The surface this binder covers is a patchwork of strands, loops and a little helix, where prolines, isoleucines and a tyrosine lie among polar and charged side chains. It belongs to a cupin from Eisenbergiella, and a 73-residue minibinder meets it with two helices and their adjoining loops. Every structure and binding effect described here is computed, and none is measured.

The target sequence, which may be one domain of the protein: MKELQIYEIKKPGFHQAVIFESWKVSVFNSAPIWKEENISYLQKHIFSDEVFVLLYGECILLLSGEEEPGNIYGVKLEKGKVYNVPKGMWHSHVLGDNTKILVVENQDTVPENSPKIPFPCRLELKTLEYRDR

The starting binder, which is the current lead as we begin: DFDDEDDDAPVEDPAFILAAIQAQMALGDAQQLFGNQLDDEVVDEILELLGKGPRRISRREYRRIKALLAMLQ

Predicted starting complex, target first:
Amino acid sequence: MKELQIYEIKKPGFHQAVIFESWKVSVFNSAPIWKEENISYLQKHIFSDEVFVLLYGECILLLSGEEEPGNIYGVKLEKGKVYNVPKGMWHSHVLGDNTKILVVENQDTVPENSPKIPFPCRLELKTLEYRDR
Amino acid sequence: DFDDEDDDAPVEDPAFILAAIQAQMALGDAQQLFGNQLDDEVVDEILELLGKGPRRISRREYRRIKALLAMLQ
């Protein structure tokens, strides 16, 4: 007999909720490591996209579209919109207090396929270039 | 005249700051590999120690972070 599976994740940080075949759905809650002053690296996923949906709170995606991360800009997430970060795109994220994000990605987003590089400078949100995409 | 080094003060050496950033990246790797299987208490202590940023942690805090990261393997 099958029953509905329900996951309520309140713990700080990133937690996988459902893992099935090729995809996984995770919950991304605010945590100190994702505050402005603590952003220390960018990453990319070589083989697959990553989807972010802001459920509540505040989130800024930090993005660089170039092969070498040098010109970093921000996109402020709007609640309920679906944001897809294409494979190979350098990114990070700043989460405000009391923030929850739904994340969808492939199971191949493991460390071997997800290179990380130190953030080249201190992040300052007040001087960051913001775009719609 | 021995060891006047302040283990509790922030370290401004660029090489040390990079090492602290690499420790933060290692936590990211562990979370990507193991997800919810990681020991919550260990992860929470690492997050607390990293909470003021890799550019503001002390040598004592860094040594503790490294020990905790080893427990995640």
């Amino acid at each position: 007999m099958k029953e509905l599976q329900i996951y309520e994740i309140k713990k700080p940080g990133f937690h996988q909720a459902v893992i099935f075949e090729s995809w996984k759905v995770s919950v991304f809650n605010s945590a100190p490591i994702w505050k402005e002053e603590n952003i220390s690296y960018l990453q990319k996923h070589i083989f697959s996209d990553e989807v972010f949906v802001l459920l509540y709170g505040e989130c800024i995606l930090l993005l660089s579209g170039e092969e070498e991360p040098g010109n970093i800009y921000g996109v402020k997430l709007e609640k309920g919109k679906v944001y897809n970060v294409p494979k190979g795109m350098w990114h990070s994220h700043v989460l405000g207090d009391n923030t929850k994000i739904l994340v969808v990605e492939n199971q191949d987003t493991v460390p071997e396929n997800s290179p990380k590089i130190p953030f080249p400078c201190r992040l300052e949100l007040k001087t960051l270039e913001y775009r719609d995409r | 005249d021995f060891d006047d080094e302040d283990d509790d003060a922030p370290v401004e050496d660029p090489a040390f700051i990079l090492a602290a950033i690499q420790a933060q990246m290692a936590l990211g790797d562990a979370q990507q590999l193991f997800g919810n299987q990681l020991d919550d208490e260990v992860v929470d202590e690492i997050l607390e120690l990293l909470g003021k940023g890799p550019r503001r942690i002390s040598r004592r805090e860094y040594r503790r972070i490294k020990a905790l990261l080893a427990m995640l393997q």

What happens if a loop glycine acquires a side chain, as in G53->H? The binder's G53 follows helix 2 and hydrogen-bonds through its backbone to target N38. The substitution is predicted to impair binding. The mutant cannot be placed reliably on the target, so its contacts are unknown, but the loop may need a backbone shape that glycine adopts more easily than histidine.

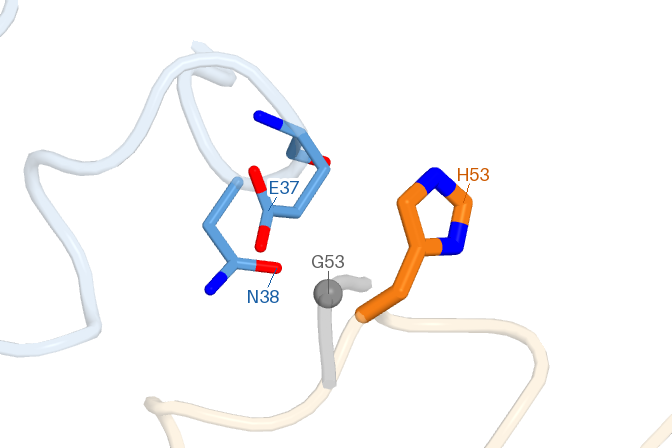
G53->H beside target E37 and N38, with the old residue in gray, the new one in orange and the target's residues in blue. Throughout, dashed lines are the polar contacts of just the one model drawn; the description keeps to bonds found in a majority of the models.

Can one hydrophobic residue stand in for another in M25->L? From helix 1, M25 lies against target Y41, K116, I117 and P118. Computed binding goes down sharply, and no trustworthy arrangement of the complex emerges. Methionine is long and flexible, and it probably fits among these residues in a way that the shorter, forked leucine cannot.

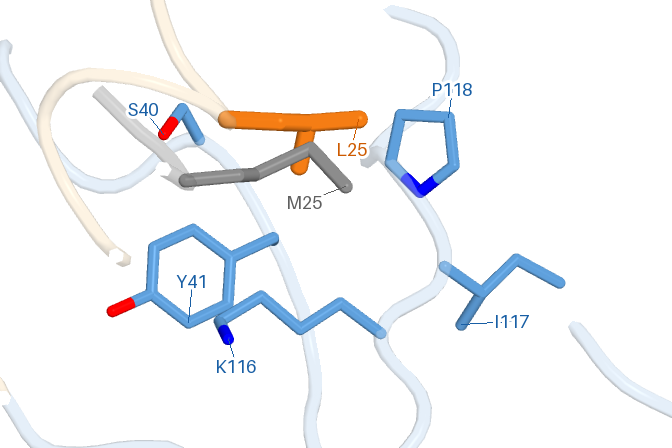
M25->L among target S40, Y41, K116, I117 and P118.

What about trading polar for nonpolar next door, with Q24->L? The binder's Q24 hydrogen-bonds to target S40 and rests on Y41. This mutant is predicted to be strongly deleterious, and its position on the target is uncertain. Leucine has no side-chain group for that hydrogen bond, on which the starting design may depend.

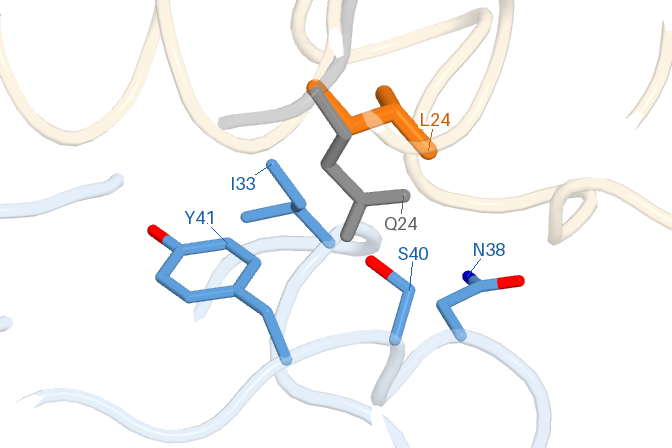
Q24->L, superimposed on the earlier design's pose, with target I33, N38, S40 and Y41.

Does it matter where a side chain branches? I21->L exchanges isomers at a helix 1 position that touches target S40 and P118. Computed binding goes down. There is no dependable model of the new contacts, but since size and hydrophobicity hardly change, shape is the likely cause.

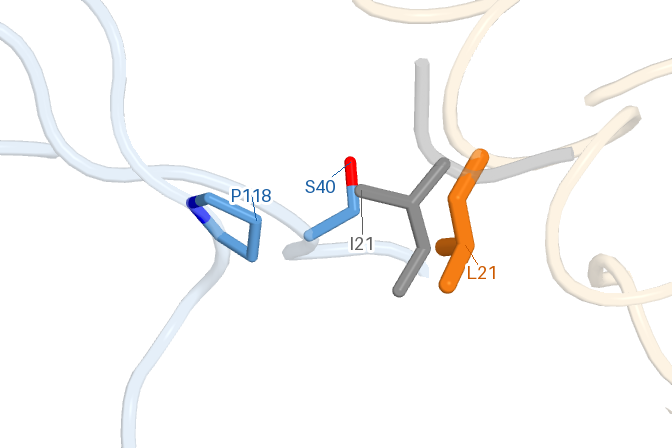
I21->L next to target S40 and P118.

How does the double mutant N36->K/L47->Y fare? N36, in the loop between the helices, touches target Q16 and hydrogen-bonds to its backbone, while L47 on helix 2 leans on target I33. The pair is predicted to impair binding severely and yields no reliable pose. A lost hydrogen bond, an ill-fitting ring or both could be responsible, and this mutant cannot tell them apart.

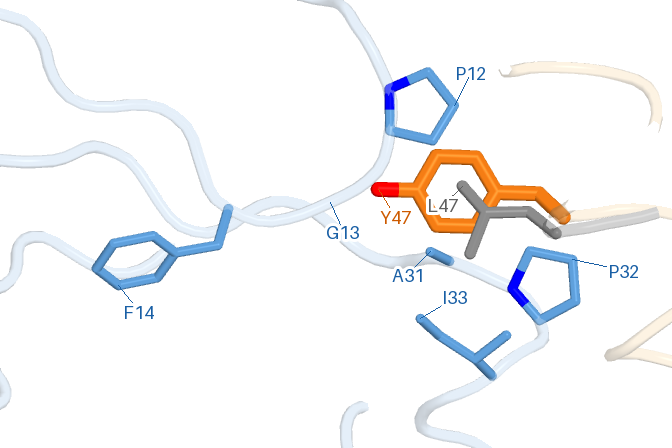
The L47->Y substitution with target P12, G13, F14, A31, P32 and I33.

What does a smaller side chain do in L33->V? The binder's L33, on helix 1, sits against target P111. The change is predicted to be deleterious, so the starting design is still the current lead. With the docking unresolved, we can only infer that valine reaches the proline less well, or that branching so near the backbone suits the helix poorly.

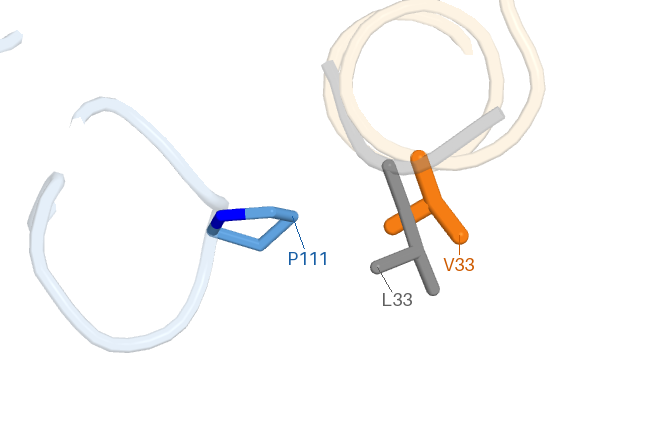
L33->V beside target P111.

And if helix 1 takes two polar residues, G28->S/L33->Q? G28 only grazes target Y41 and K116, and L33, as we saw, meets target P111. Computed binding goes up by a large margin, and this mutant becomes the current lead. S28 now presses on target K116, Q33 keeps the contact with target P111, and the binder's Q32 gains one with target V110. Serine may fill a small gap, while glutamine may offer reach along with a tip that tolerates water. The credit belongs to the pair, since neither is tested alone.

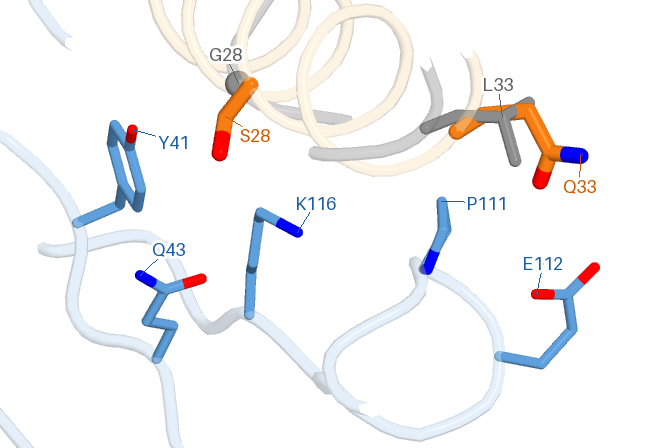
G28->S/L33->Q with target Y41, Q43, P111, E112 and K116.

What if that new serine, which touches target K116, grows longer through S28->Q? The substitution is predicted to be neutral, and serine stays. Q28 contacts target Y41 and K116 and hydrogen-bonds to the tyrosine, while the binder's L50 reaches target I33. Extra contacts need not bring a net gain, perhaps because holding a flexible side chain still has its own cost.

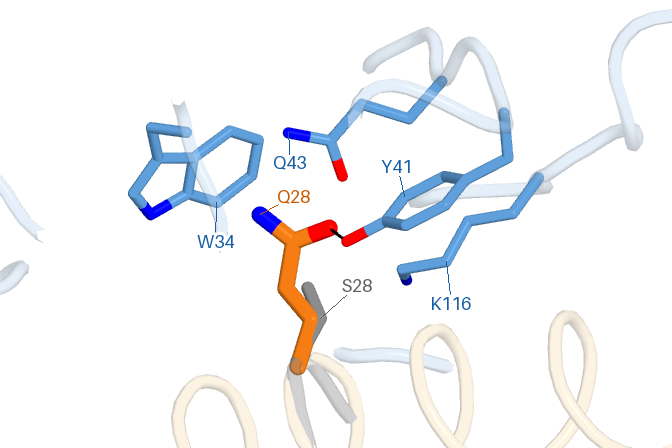
S28->Q among target W34, Y41, Q43 and K116.

How much is the salt bridge between the binder's D40 and target K11 worth? D40->S removes the charge from this helix 2 position. Computed binding is about the same, and the current lead keeps its aspartate. The serine scarcely reaches the lysine, which suggests that the bridge contributes little, as is common when water competes for both charges.

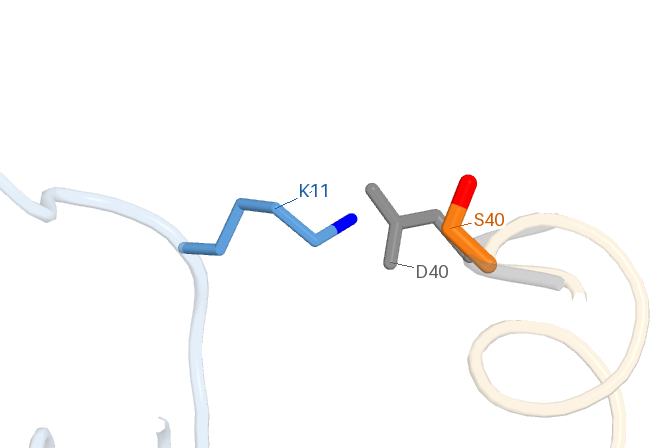
D40->S near target K11.

Can an aromatic ring take over from the amide in N36->Y? In the current lead, this loop asparagine hydrogen-bonds to the backbone of target Q16. Tyrosine is predicted to impair binding and is not kept. It lies against target Q16 and I19, but the hydrogen bond is gone, and the packing apparently does not make up for it.

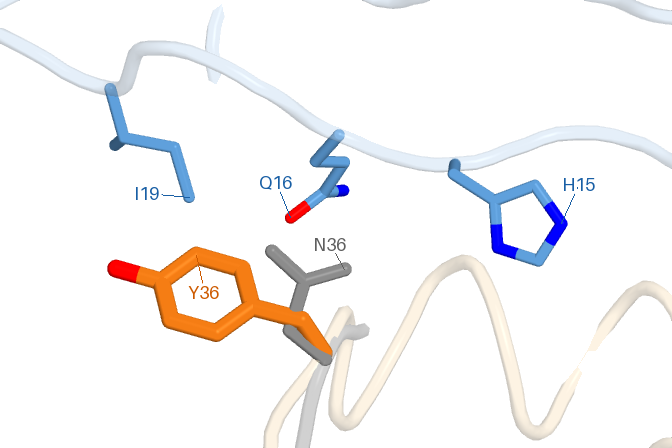
N36->Y with target H15, Q16 and I19.

What follows from replacing a loop proline, with P54->I? The binder's P54 makes only glancing contact with target N38 and S40. The substitution is predicted to improve binding, and it joins the current lead. Isoleucine touches those residues just as lightly, so its own contacts do not explain the result. The binder's Q24 does gain a hydrogen bond to the backbone of target N38, hinting that a less constrained loop lets the region settle differently.

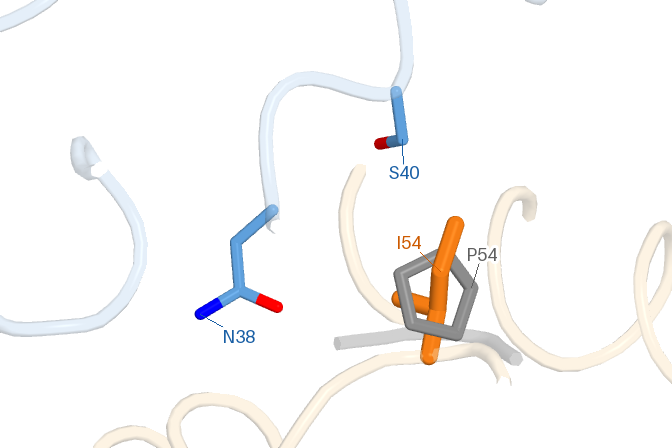
P54->I beside target N38 and S40.

How does leucine at position 24 behave in new company, as Q24->L/L47->F? Q24 now hydrogen-bonds to target S40 and the backbone of N38 and rests on Y41, while the binder's L47 touches target I33. The combination is predicted to be neutral and is not carried forward.

Much shifts nonetheless. L24 meets target I33 and N38, and F47 spreads across target P12, A31, P32 and I33. The binder's L27 reaches target I33, its L50 backbone bonds to target N38, and its R55 bonds to the backbone of target F119. Meanwhile S28 loses target K116, and Q32 loses both its hydrogen bond to target Q43 and its contact with V110. Gains and losses plausibly cancel. Q24->L alone is predicted to be very damaging in the starting design, so either phenylalanine or the substitutions adopted since may be compensating.

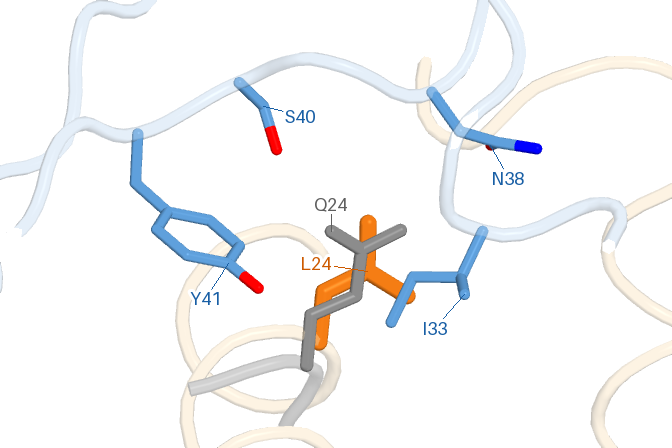
The Q24->L substitution of the double mutant, with target I33, N38, S40 and Y41.

Does one extra methylene make a difference in D44->E? On helix 2, D44 just brushes target K11. Computed binding is essentially unchanged, and the current lead stands. Glutamate finds no lasting partner on the target, so this position probably lies at the fringe of the interface.

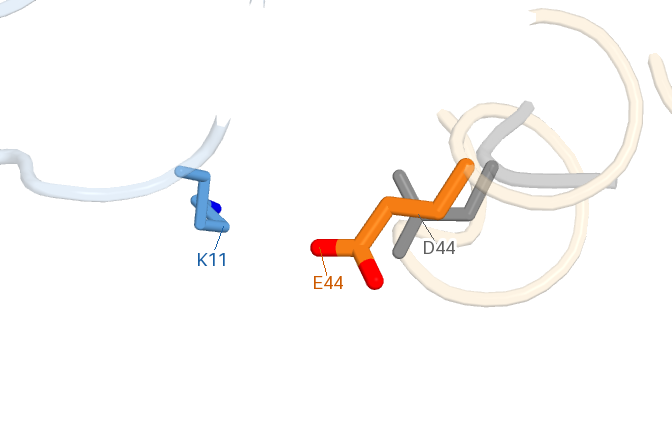
D44->E near target K11.

What does the largest side chain do in Q24->W? Again the glutamine being replaced bonds to target S40 and the N38 backbone and lies on Y41. Computed binding goes down steeply, so glutamine stays. The mutant has no convincing placement, but a rigid indole is probably too bulky here and unable to reproduce the amide's hydrogen bonds.

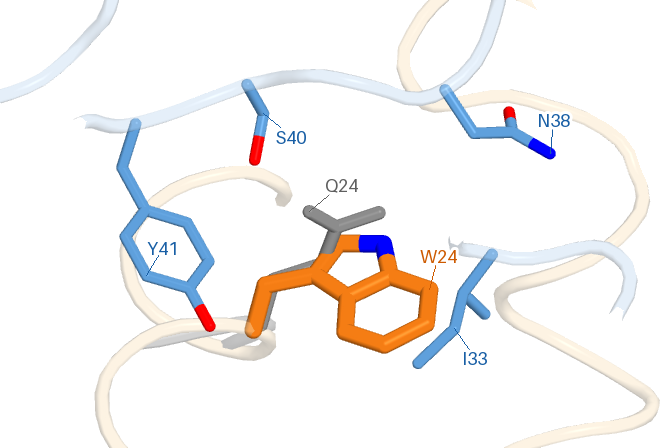
Q24->W, overlaid on the earlier design's pose, with target I33, N38, S40 and Y41.

How does an unbranched chain compare in L47->M? The leucine on helix 2 rests against target I33. Methionine is predicted to be beneficial, and the mutant becomes the current lead. M47 keeps target I33 and extends to P12 and G13, while the binder's I54 settles against target N38. Length and flexibility likely let methionine cover more of this patch.

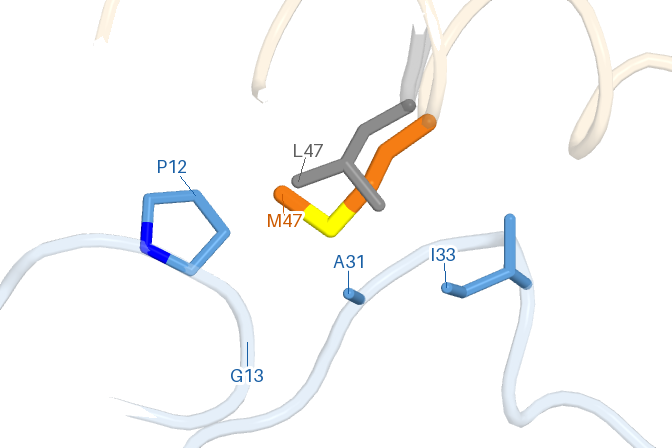
L47->M with target P12, G13, A31 and I33.

What comes of reversing a charge on helix 1, with D29->K? D29 touches target P111 and forms a salt bridge with target K116. The reversal is predicted to impair binding greatly, and aspartate is retained. K29 still contacts both residues, but the bridge is lost, as is the contact between the binder's L18 and target P118. Putting two positive charges together probably turns attraction into repulsion and may shift the helix.

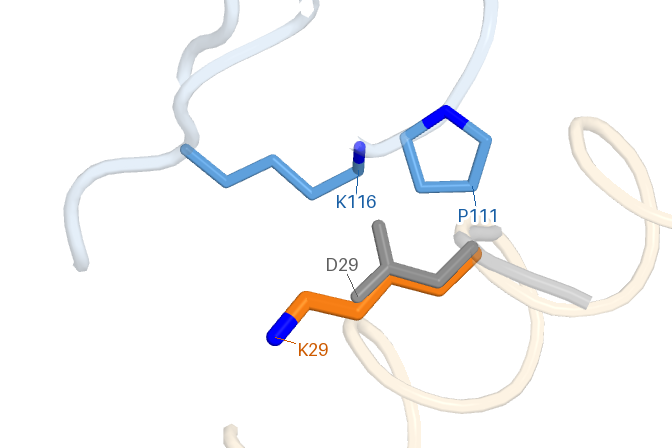
D29->K beside target P111 and K116.

The best design overall carries G28->S/L33->Q/L47->M/P54->I. Its computed binding is far above that of the start, and its interface is modelled with confidence.

Its sequence: DFDDEDDDAPVEDPAFILAAIQAQMALSDAQQQFGNQLDDEVVDEIMELLGKGIRRISRREYRRIKALLAMLQ

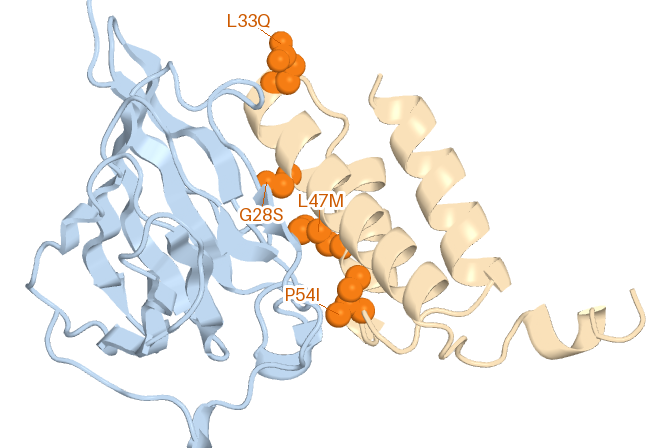
The whole final complex, with the target in pale blue, the binder in pale orange and the side chains that differ from the start as orange spheres.

So what does this target want from a binder? Along helix 1, the predictions favor particular hydrophobic shapes: isoleucine at 21 against target S40 and P118, and methionine at 25 against target Y41, K116 and P118. Around these they favor polar side chains, with Q24 bonding to target S40 and an acid at 29 facing target K116. Serine at 28 and glutamine at 33 are favored as a pair. The binder's L18 and Q32 also contact the target, though neither is varied.

Beyond that helix, the predictions favor asparagine at 36 for the backbone of target Q16, a long, flexible hydrophobe at 47 for target P12, G13 and I33, and glycine at 53 followed by isoleucine in the loop by target N38. Binder positions 40 and 44 appear tolerant of the changes tried. The predictions argue against leucine at 21 or 25, tryptophan or an uncompensated leucine at 24, a positive charge at 29, valine at 33, tyrosine at 36, histidine at 53, and lysine at 36 combined with tyrosine at 47.